The starting design is a 115-residue nanobody directed at proteasome assembly chaperone 3 from Aphidomorpha.

Nanobody sequence: QLQLVESGGGLVQAGGSMRLSCAASRNVGIYLMGWHRQAPGKQRELVAKIGPLVTIYADSVKGRFTISRDNTKNTVYLQMNSLKVEDTAVYYCAADNSPLGITYWGQGTQVTVSS

Target sequence: MKFKTVAALLDGVHTDFVASVFEDTTFIAVTQNSKLGTLYLVKPESCTLEEQGYDIKVLFGREDDNQTSSIVSLMRALNVNSKTIISLMIENTNFRTLRAVQQVLSTLI

Co-folded model of the target and the binder:
């Protein structure tokens, strides 16, 4: 298992991106204050007629509805279909910043 | 097809400055645009990338190189200051279209830094 990392300025804020793709599991961490937030376990649901659904559970930390909504949006944009462990710790979670996060993560996975 | 054309390379003395340009054949405002370089006998490495809200620099060039873009000209620039002999390489412009998983590359421009 190898981790790929990059440091970037995201809308002027120093942001660290970490990703690792292992056989059936993906790990993603995005942090802006050198602090790892809540860890979520994200599993794709089987859907035949609609957009890809996800089952999200907290592995460690406190659940936040805004974070989980952002994570679902990000997982769809990345088109990751494997079990994923993810932490997303950015101050501004809006459409533009999430798209930028997706763009950077796509270069790592 | 997206075409990328680099310009601005050449010979420069150590400590000097040089500006590379990359003109795109169409609007690339939503792409991650950037520069990679390849020195003789080495693998191609990232130098810098710029997107709508993101900038990335390799550790080896932070503080010396600045990436920028002019969306009205579909052009990305790399301002290289305090050049070192180690910066000698072919510099390639790249555009990443992440939804398609496709990277478009320019032909490259040689930068040679002499002591």
């Amino acid at each position: 298992m190898k981790f790929k990392t990059v440091a970037a300025l995201l809308d002027g804020v120093h942001t660290d991106f970490v990703a690792s793709v292992f056989e059936d599991t993906t790990f993603i961490a995005v942090t802006q204050n050198s602090k790892l937030g809540t860890l979520y376990l994200v599993k794709p649901e089987s859907c035949t007629l609609e957009e890809q659904g996800y089952d999200i559970k907290v592995l460690f930390g406190r659940e936040d509805d805004n974070q989980t909504s952002s994570i679902v949006s990000l997982m769809r944009a990345l088109n990751v279909n494997s079990k994923t462990i993810i932490s997303l710790m950015i101050e501004n979670t809006n459409f533009r910043t999430l798209r930028a996060v997706q763009q950077v993560l796509s270069t790592l996975i | 097809q997206l075409q990328l054309v680099e310009s601005g390379g050449g010979l420069v003395q150590a400590g000097g400055s040089m500006r590379l340009s990359c003109a795109a054949s169409r609007n690339v405002g939503i792409y991650l645009m950037g520069w990679h370089r390849q020195a003789p006998g080495k693998q191609r490495e990232l130098v810098a990338k710029i997107g709508p809200l993101v900038t990335i620099y390799a550790d080896s060039v932070k503080g010396r190189f600045t990436i920028s873009r002019d969306n009205t000209k579909n052009t990305v620039y790399l301002q290289m200051n305090s050049l070192k002999v180690e910066d000698t390489a072919v510099y390639y412009c790249a555009a990443d279209n992440s939804p398609l998983g496709i990277t478009y590359w320019g032909q490259g421009t040689q930068v040679t830094v002499s002591s």

Residues are numbered sequentially along each chain, not by an antibody scheme. Structures and outcomes alike are computed predictions, not measurements.

The nanobody's CDR2 lies along a target strand, with backbone hydrogen bonds joining its Thr55 to target Leu9 and its Leu53 to Asp11 in the adjoining loop. Binder Ile56 rests on the strand's Val6 and Ala8. On a neighboring target helix, binder Leu53 meets Arg96, Thr97 and Ala100, and binder Val54 meets Val104. Ile30 and Leu32 of CDR1 engage that helix at Gln103, while Ser98 of CDR3 hydrogen-bonds to its Gln102.

The first candidate carries Ser98→Phe and is predicted to bind more weakly than the starting design. The substitution replaces a small hydrogen-bonding partner of target Gln102 with a bulky ring. Crowding is plausible, but the modelled complex is too uncertain to show it.

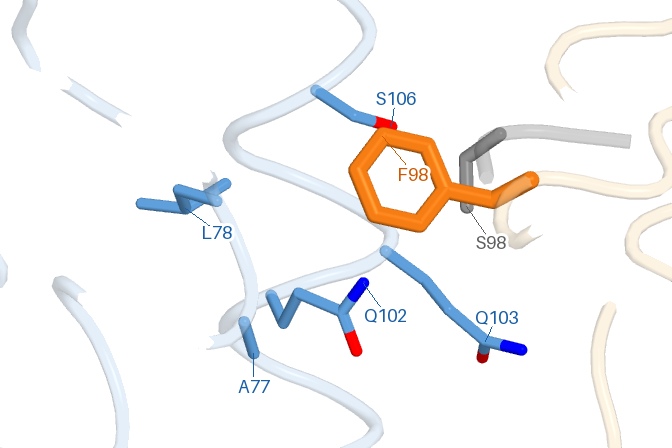
Ser98→Phe near target Gln102, Gln103 and Ser106, with the old side chain gray, the new one orange and target residues blue. In every panel, a dashed line is a polar contact in that particular model; the description keeps to bonds found in a majority of the models.

Once Leu53→Phe and Ser98→Leu are in the sequence, predicted affinity is lower. Both enlarge side chains that already touch the target helix, and neither new residue can be placed reliably. Their effects cannot be separated, and the starting design remains the parent sequence, the best so far.

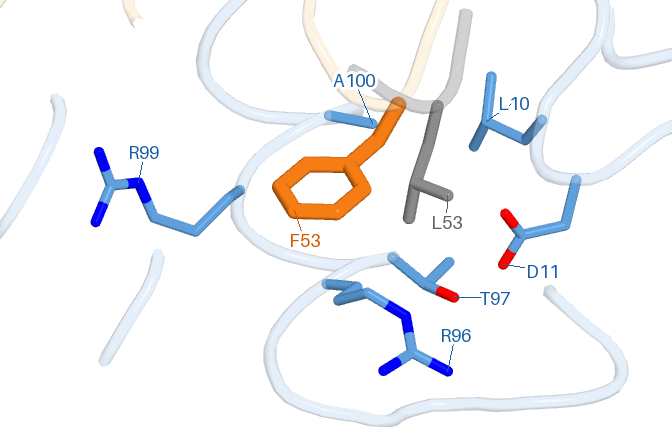
Leu53→Phe among target Asp11, Arg96, Thr97 and Ala100.

Gly101→Arg, in CDR3, is expected to improve binding greatly. Glycine has no stable contact, whereas arginine hydrogen-bonds to the backbone of target Leu78 and lies against Ile109. Its long aliphatic stem and hydrogen-donating tip suit this pairing of nonpolar surface and exposed backbone. Elsewhere in CDR3, Asp96 now touches target Thr107, and Ser98 gains packing against target Gln103 and a backbone hydrogen bond with Ser106, suggesting that the arginine anchors the loop. This candidate becomes the parent sequence.

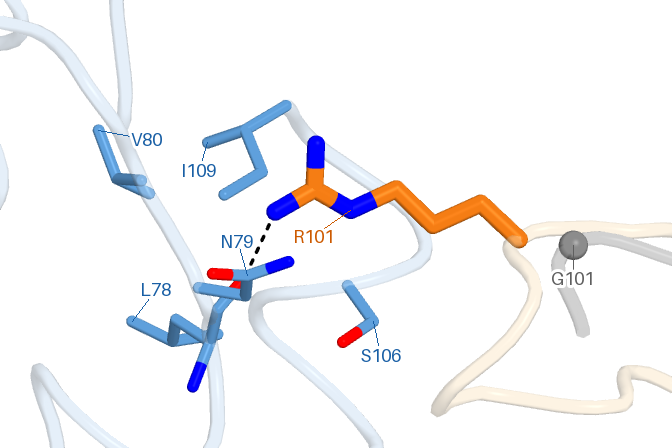
Gly101→Arg beside target Leu78, Val80 and Ile109.

In the Pro52→Ala variant, modelled recognition of the target is improved over the parent sequence. This CDR2 proline only grazes target Gln103, and alanine makes no lasting contact, so the contacts do not explain the gain. Removing the ring may let the adjacent backbone settle more comfortably. Ala52 is carried forward with Arg101.

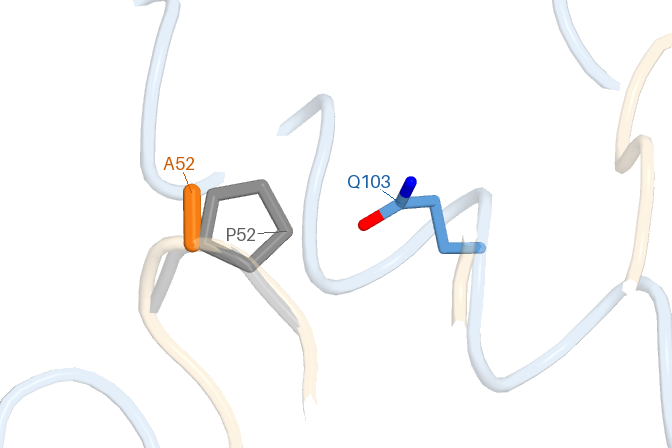
Pro52→Ala near target Gln103.

In silico, the Arg101→Glu variant's affinity declines sharply relative to the parent sequence. A carboxylate cannot donate a hydrogen bond to the backbone of target Leu78 as arginine can, and it is a poor neighbor for Ile109. This remains an inference, since the glutamate's position is uncertain.

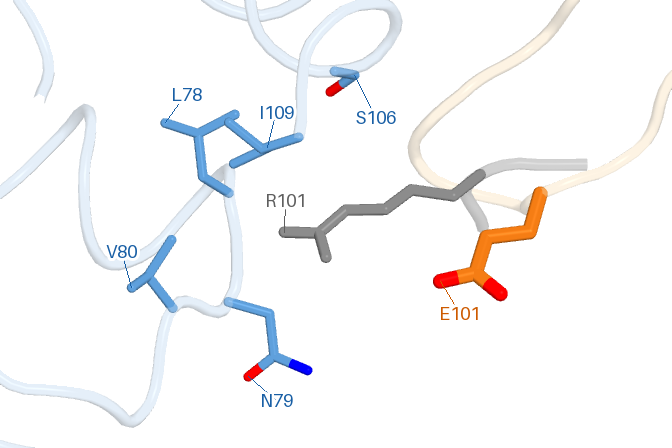
Arg101→Glu with target Leu78, Asn79 and Ile109.

If the binder receives Thr55→Ile and Ser98→Leu, it is predicted to bind much less strongly. Ile55 preserves the backbone bond to target Leu9. Leu98 still touches target Gln103 but gives up the hydrogen bond to Gln102. The disturbance spreads: binder Ile30 loses its bond to Gln103, and Arg101 releases target Leu78 and Ile109. These losses cast suspicion on position 98, although the pair does not isolate it.

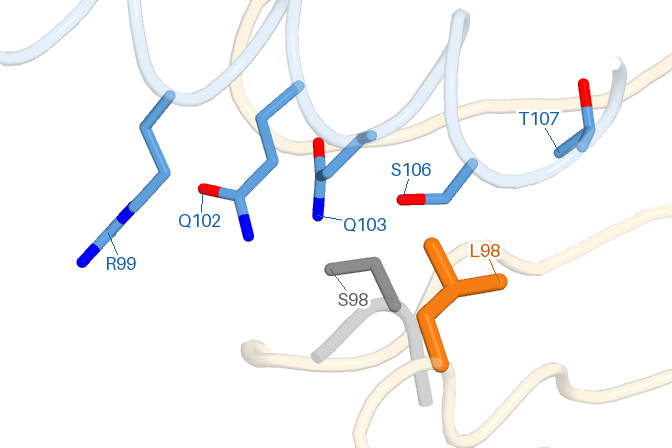
Ser98→Leu facing target Gln102, Gln103 and Thr107.

The next candidate carries Arg101→Leu, and its computed binding is far weaker than that of the parent sequence. Leucine merely brushes target Ser106, replacing neither the bond to Leu78 nor the packing against Ile109. Hydrophobicity alone appears insufficient here.

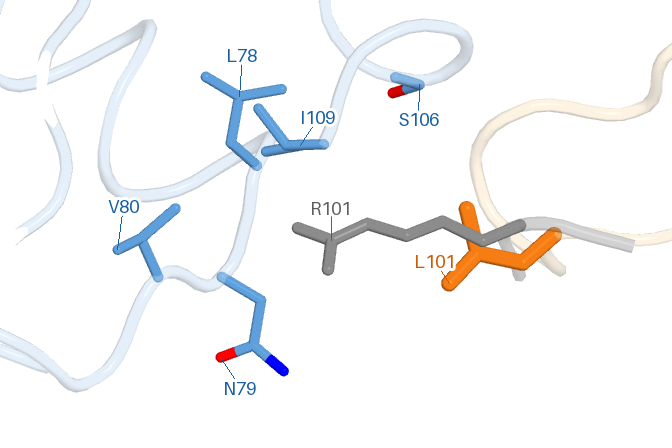
Arg101→Leu near target Leu78, Ser106 and Ile109.

With Leu32→Asn and Ile56→Lys in place, expected affinity is much lower. In the parent sequence, Leu32 lightly touches target Gln103, Val104 and Thr107, while Ile56 covers target Val6 and Ala8. Neither replacement has a dependable placement. A charge on that nonpolar strand patch is probably costly, but the polar asparagine may also contribute.

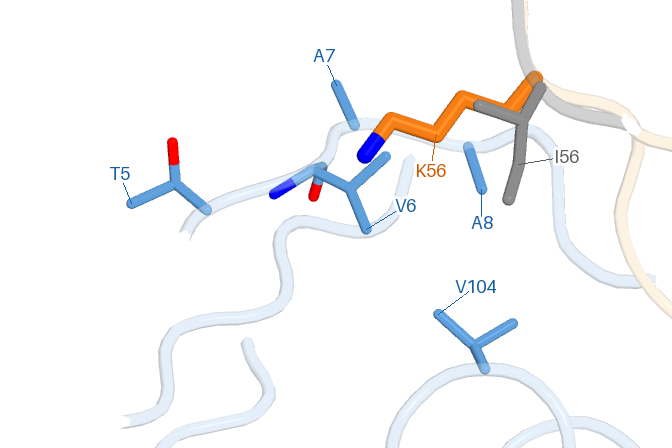
Ile56→Lys near target Val6 and Ala8, with the variant laid onto the parent sequence's pose.

Arg101→Asn is expected to weaken binding markedly. Asparagine can donate hydrogen bonds but seems too short to reach target Leu78 and Ile109, and it finds no consistent partner. Binder Ser98 also loses its packing against target Gln103, which fits the idea that arginine steadies the loop.

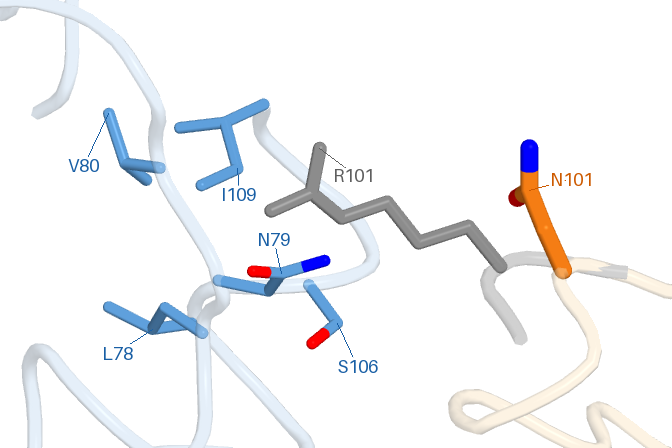
Arg101→Asn with target Leu78, Val80 and Ile109.

In the variant combining Lys49→Pro and Ile56→Val, both in CDR2, predicted recognition is far poorer than in the parent sequence. Lys49 makes only glancing contact with target Thr107, but proline could distort the binder's backbone, and valine offers less surface than isoleucine to target Val6 and Ala8. The structure is too uncertain to distinguish these explanations.

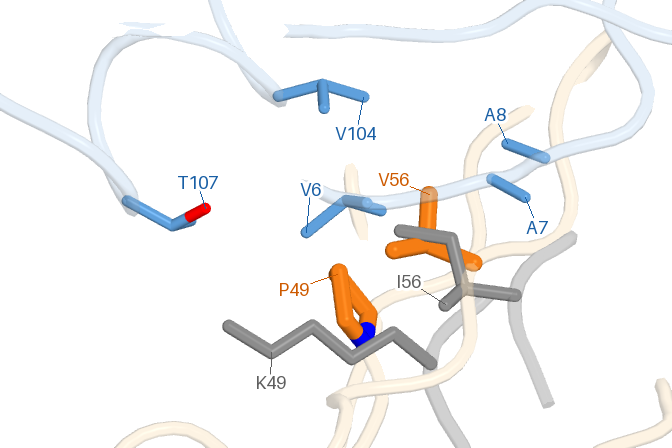
Ile56→Val and Lys49→Pro with target Val6, Ala8 and Thr107.

The computed affinity of the Asp96→His variant falls steeply from that of the parent sequence. This CDR3 aspartate sits against target Thr107. The larger, mostly neutral imidazole may fit poorly there or reshape the loop, though no trustworthy arrangement emerges for it.

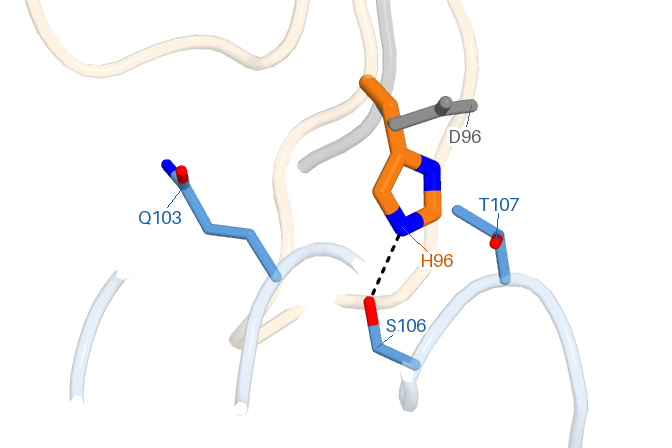
Asp96→His beside target Gln103, Ser106 and Thr107.

If Leu32→Asn and Lys49→Gly are introduced together, the binder is expected to hold the target much less strongly. Both original residues skim the target helix around Thr107, and the positions of their replacements are unresolved. Such light contacts hardly explain so large a loss, so one or both residues may instead support the binder's own loops.

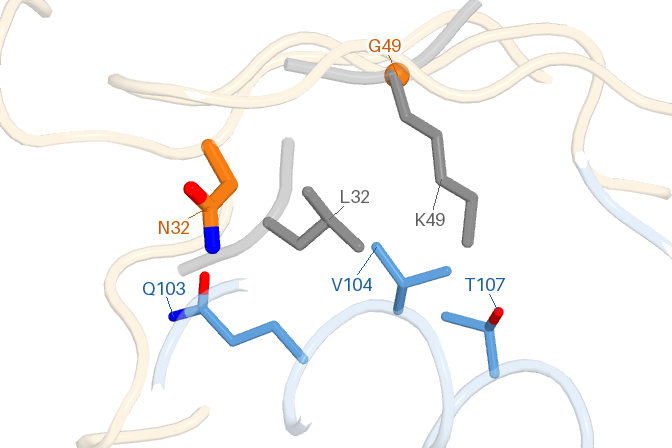
Leu32→Asn and Lys49→Gly near target Gln103, Val104 and Thr107.

Another candidate carries Arg101→Gln and is modelled as binding far more weakly than the parent sequence. Although longer than asparagine, glutamine also fails to engage target Leu78 or Ile109, and binder Ser98 again slips off target Gln103. A polar tip apparently does little without arginine's reach or charge.

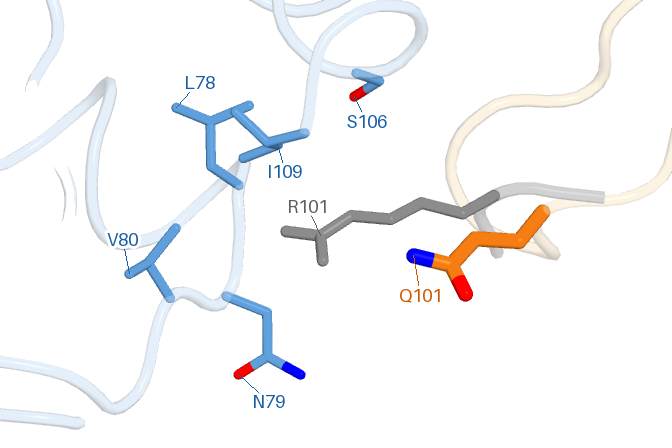
Arg101→Gln with target Leu78, Asn79 and Ile109.

Once Ser98→Leu alone is added to the parent sequence, predicted affinity is much lower. Leucine lies against target Gln103 and Ser106 but forfeits the hydrogen bond to Gln102. Binder Ile30 loses its bond to Gln103, and binder Leu53 and Arg101 lose their packing against target Asp11 and Ile109, respectively. Extra bulk here seems to unseat the wider interface, and could account for the earlier loss alongside Thr55→Ile.

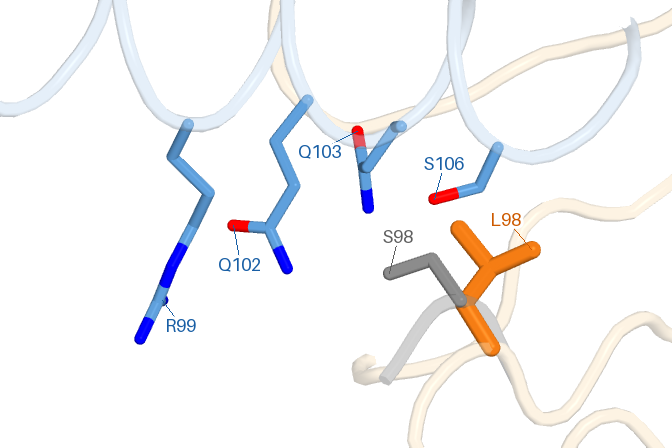
Ser98→Leu beside target Gln102, Gln103 and Ser106.

Arg101→Val is expected to weaken binding severely. The short, branched side chain has no hydrogen-bond donor for target Leu78 and keeps no regular contact with Ile109 or any other target residue. The parent sequence retains arginine.

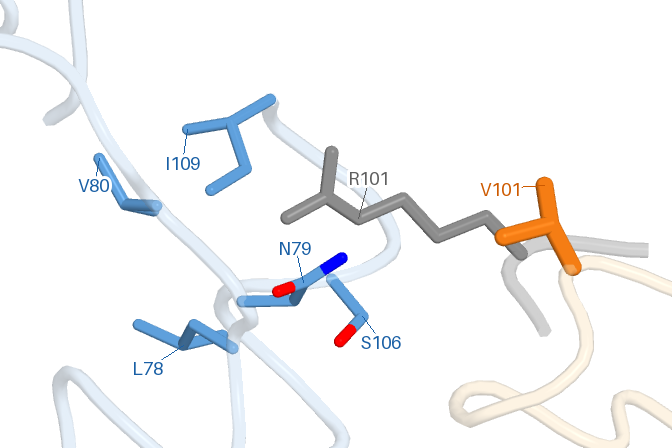
Arg101→Val near target Leu78, Ser106 and Ile109.

In the variant with Thr55→Leu and Pro99→Asp, predicted recognition is improved over the parent sequence. Leu55 keeps the backbone bond to target Leu9 and adds nonpolar packing against it. In CDR3, where proline scarcely reaches target Gln102, Asp99 hydrogen-bonds to that residue and forms a salt bridge with the target's Arg99. Binder Val54 gains contact with target Ala100, while Ser98 loses its bond to Gln102. Either substitution or both may supply the gain, and both are kept.

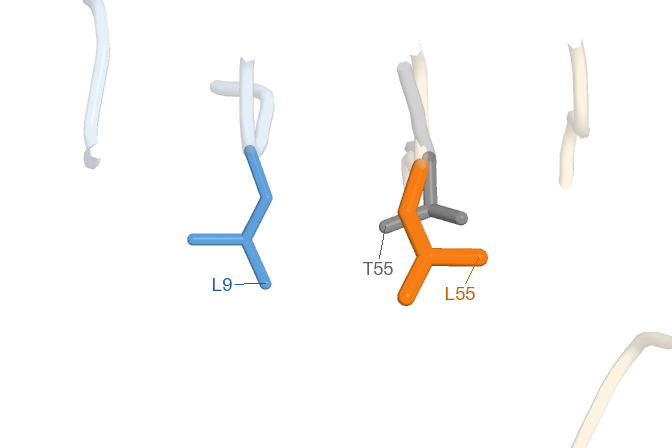
Thr55→Leu beside target Leu9.

This last candidate is the best of the series. It combines Pro52→Ala, Thr55→Leu, Pro99→Asp and Gly101→Arg, has a confidently modelled interface, and is predicted to bind far better than the starting design.

Final sequence: QLQLVESGGGLVQAGGSMRLSCAASRNVGIYLMGWHRQAPGKQRELVAKIGALVLIYADSVKGRFTISRDNTKNTVYLQMNSLKVEDTAVYYCAADNSDLRITYWGQGTQVTVSS

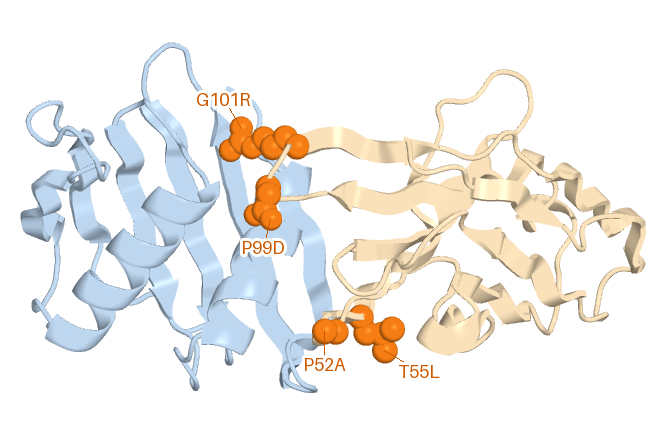
The final complex, with the target pale blue, the binder pale orange and side chains that differ from the start as orange spheres.

Against this target, the predictions favor a binder that pairs with the strand through CDR2 and anchors CDR3 at target Leu78 and Ile109. The clearest preference is for arginine at binder position 101, where glycine and every acidic, amide or aliphatic replacement tried fare far worse. Position 98 favors a small residue such as serine over leucine or phenylalanine, probably for its size, since the best design lacks its hydrogen bond to target Gln102. Aspartate is preferred to histidine at 96, and alanine to proline at 52.

In CDR2, the favored surface is aliphatic: Leu53 and Val54 face the helix, Leu55 and Ile56 face the strand, and the backbone bonds to target Leu9 and Asp11 stay intact. Leu55 is supported jointly with an aspartate at 99, opposite the target's Arg99. The predictions also favor leaving binder Leu32, Lys49, Leu53 and Ile56 unchanged, although the evidence against replacing them comes only from paired substitutions.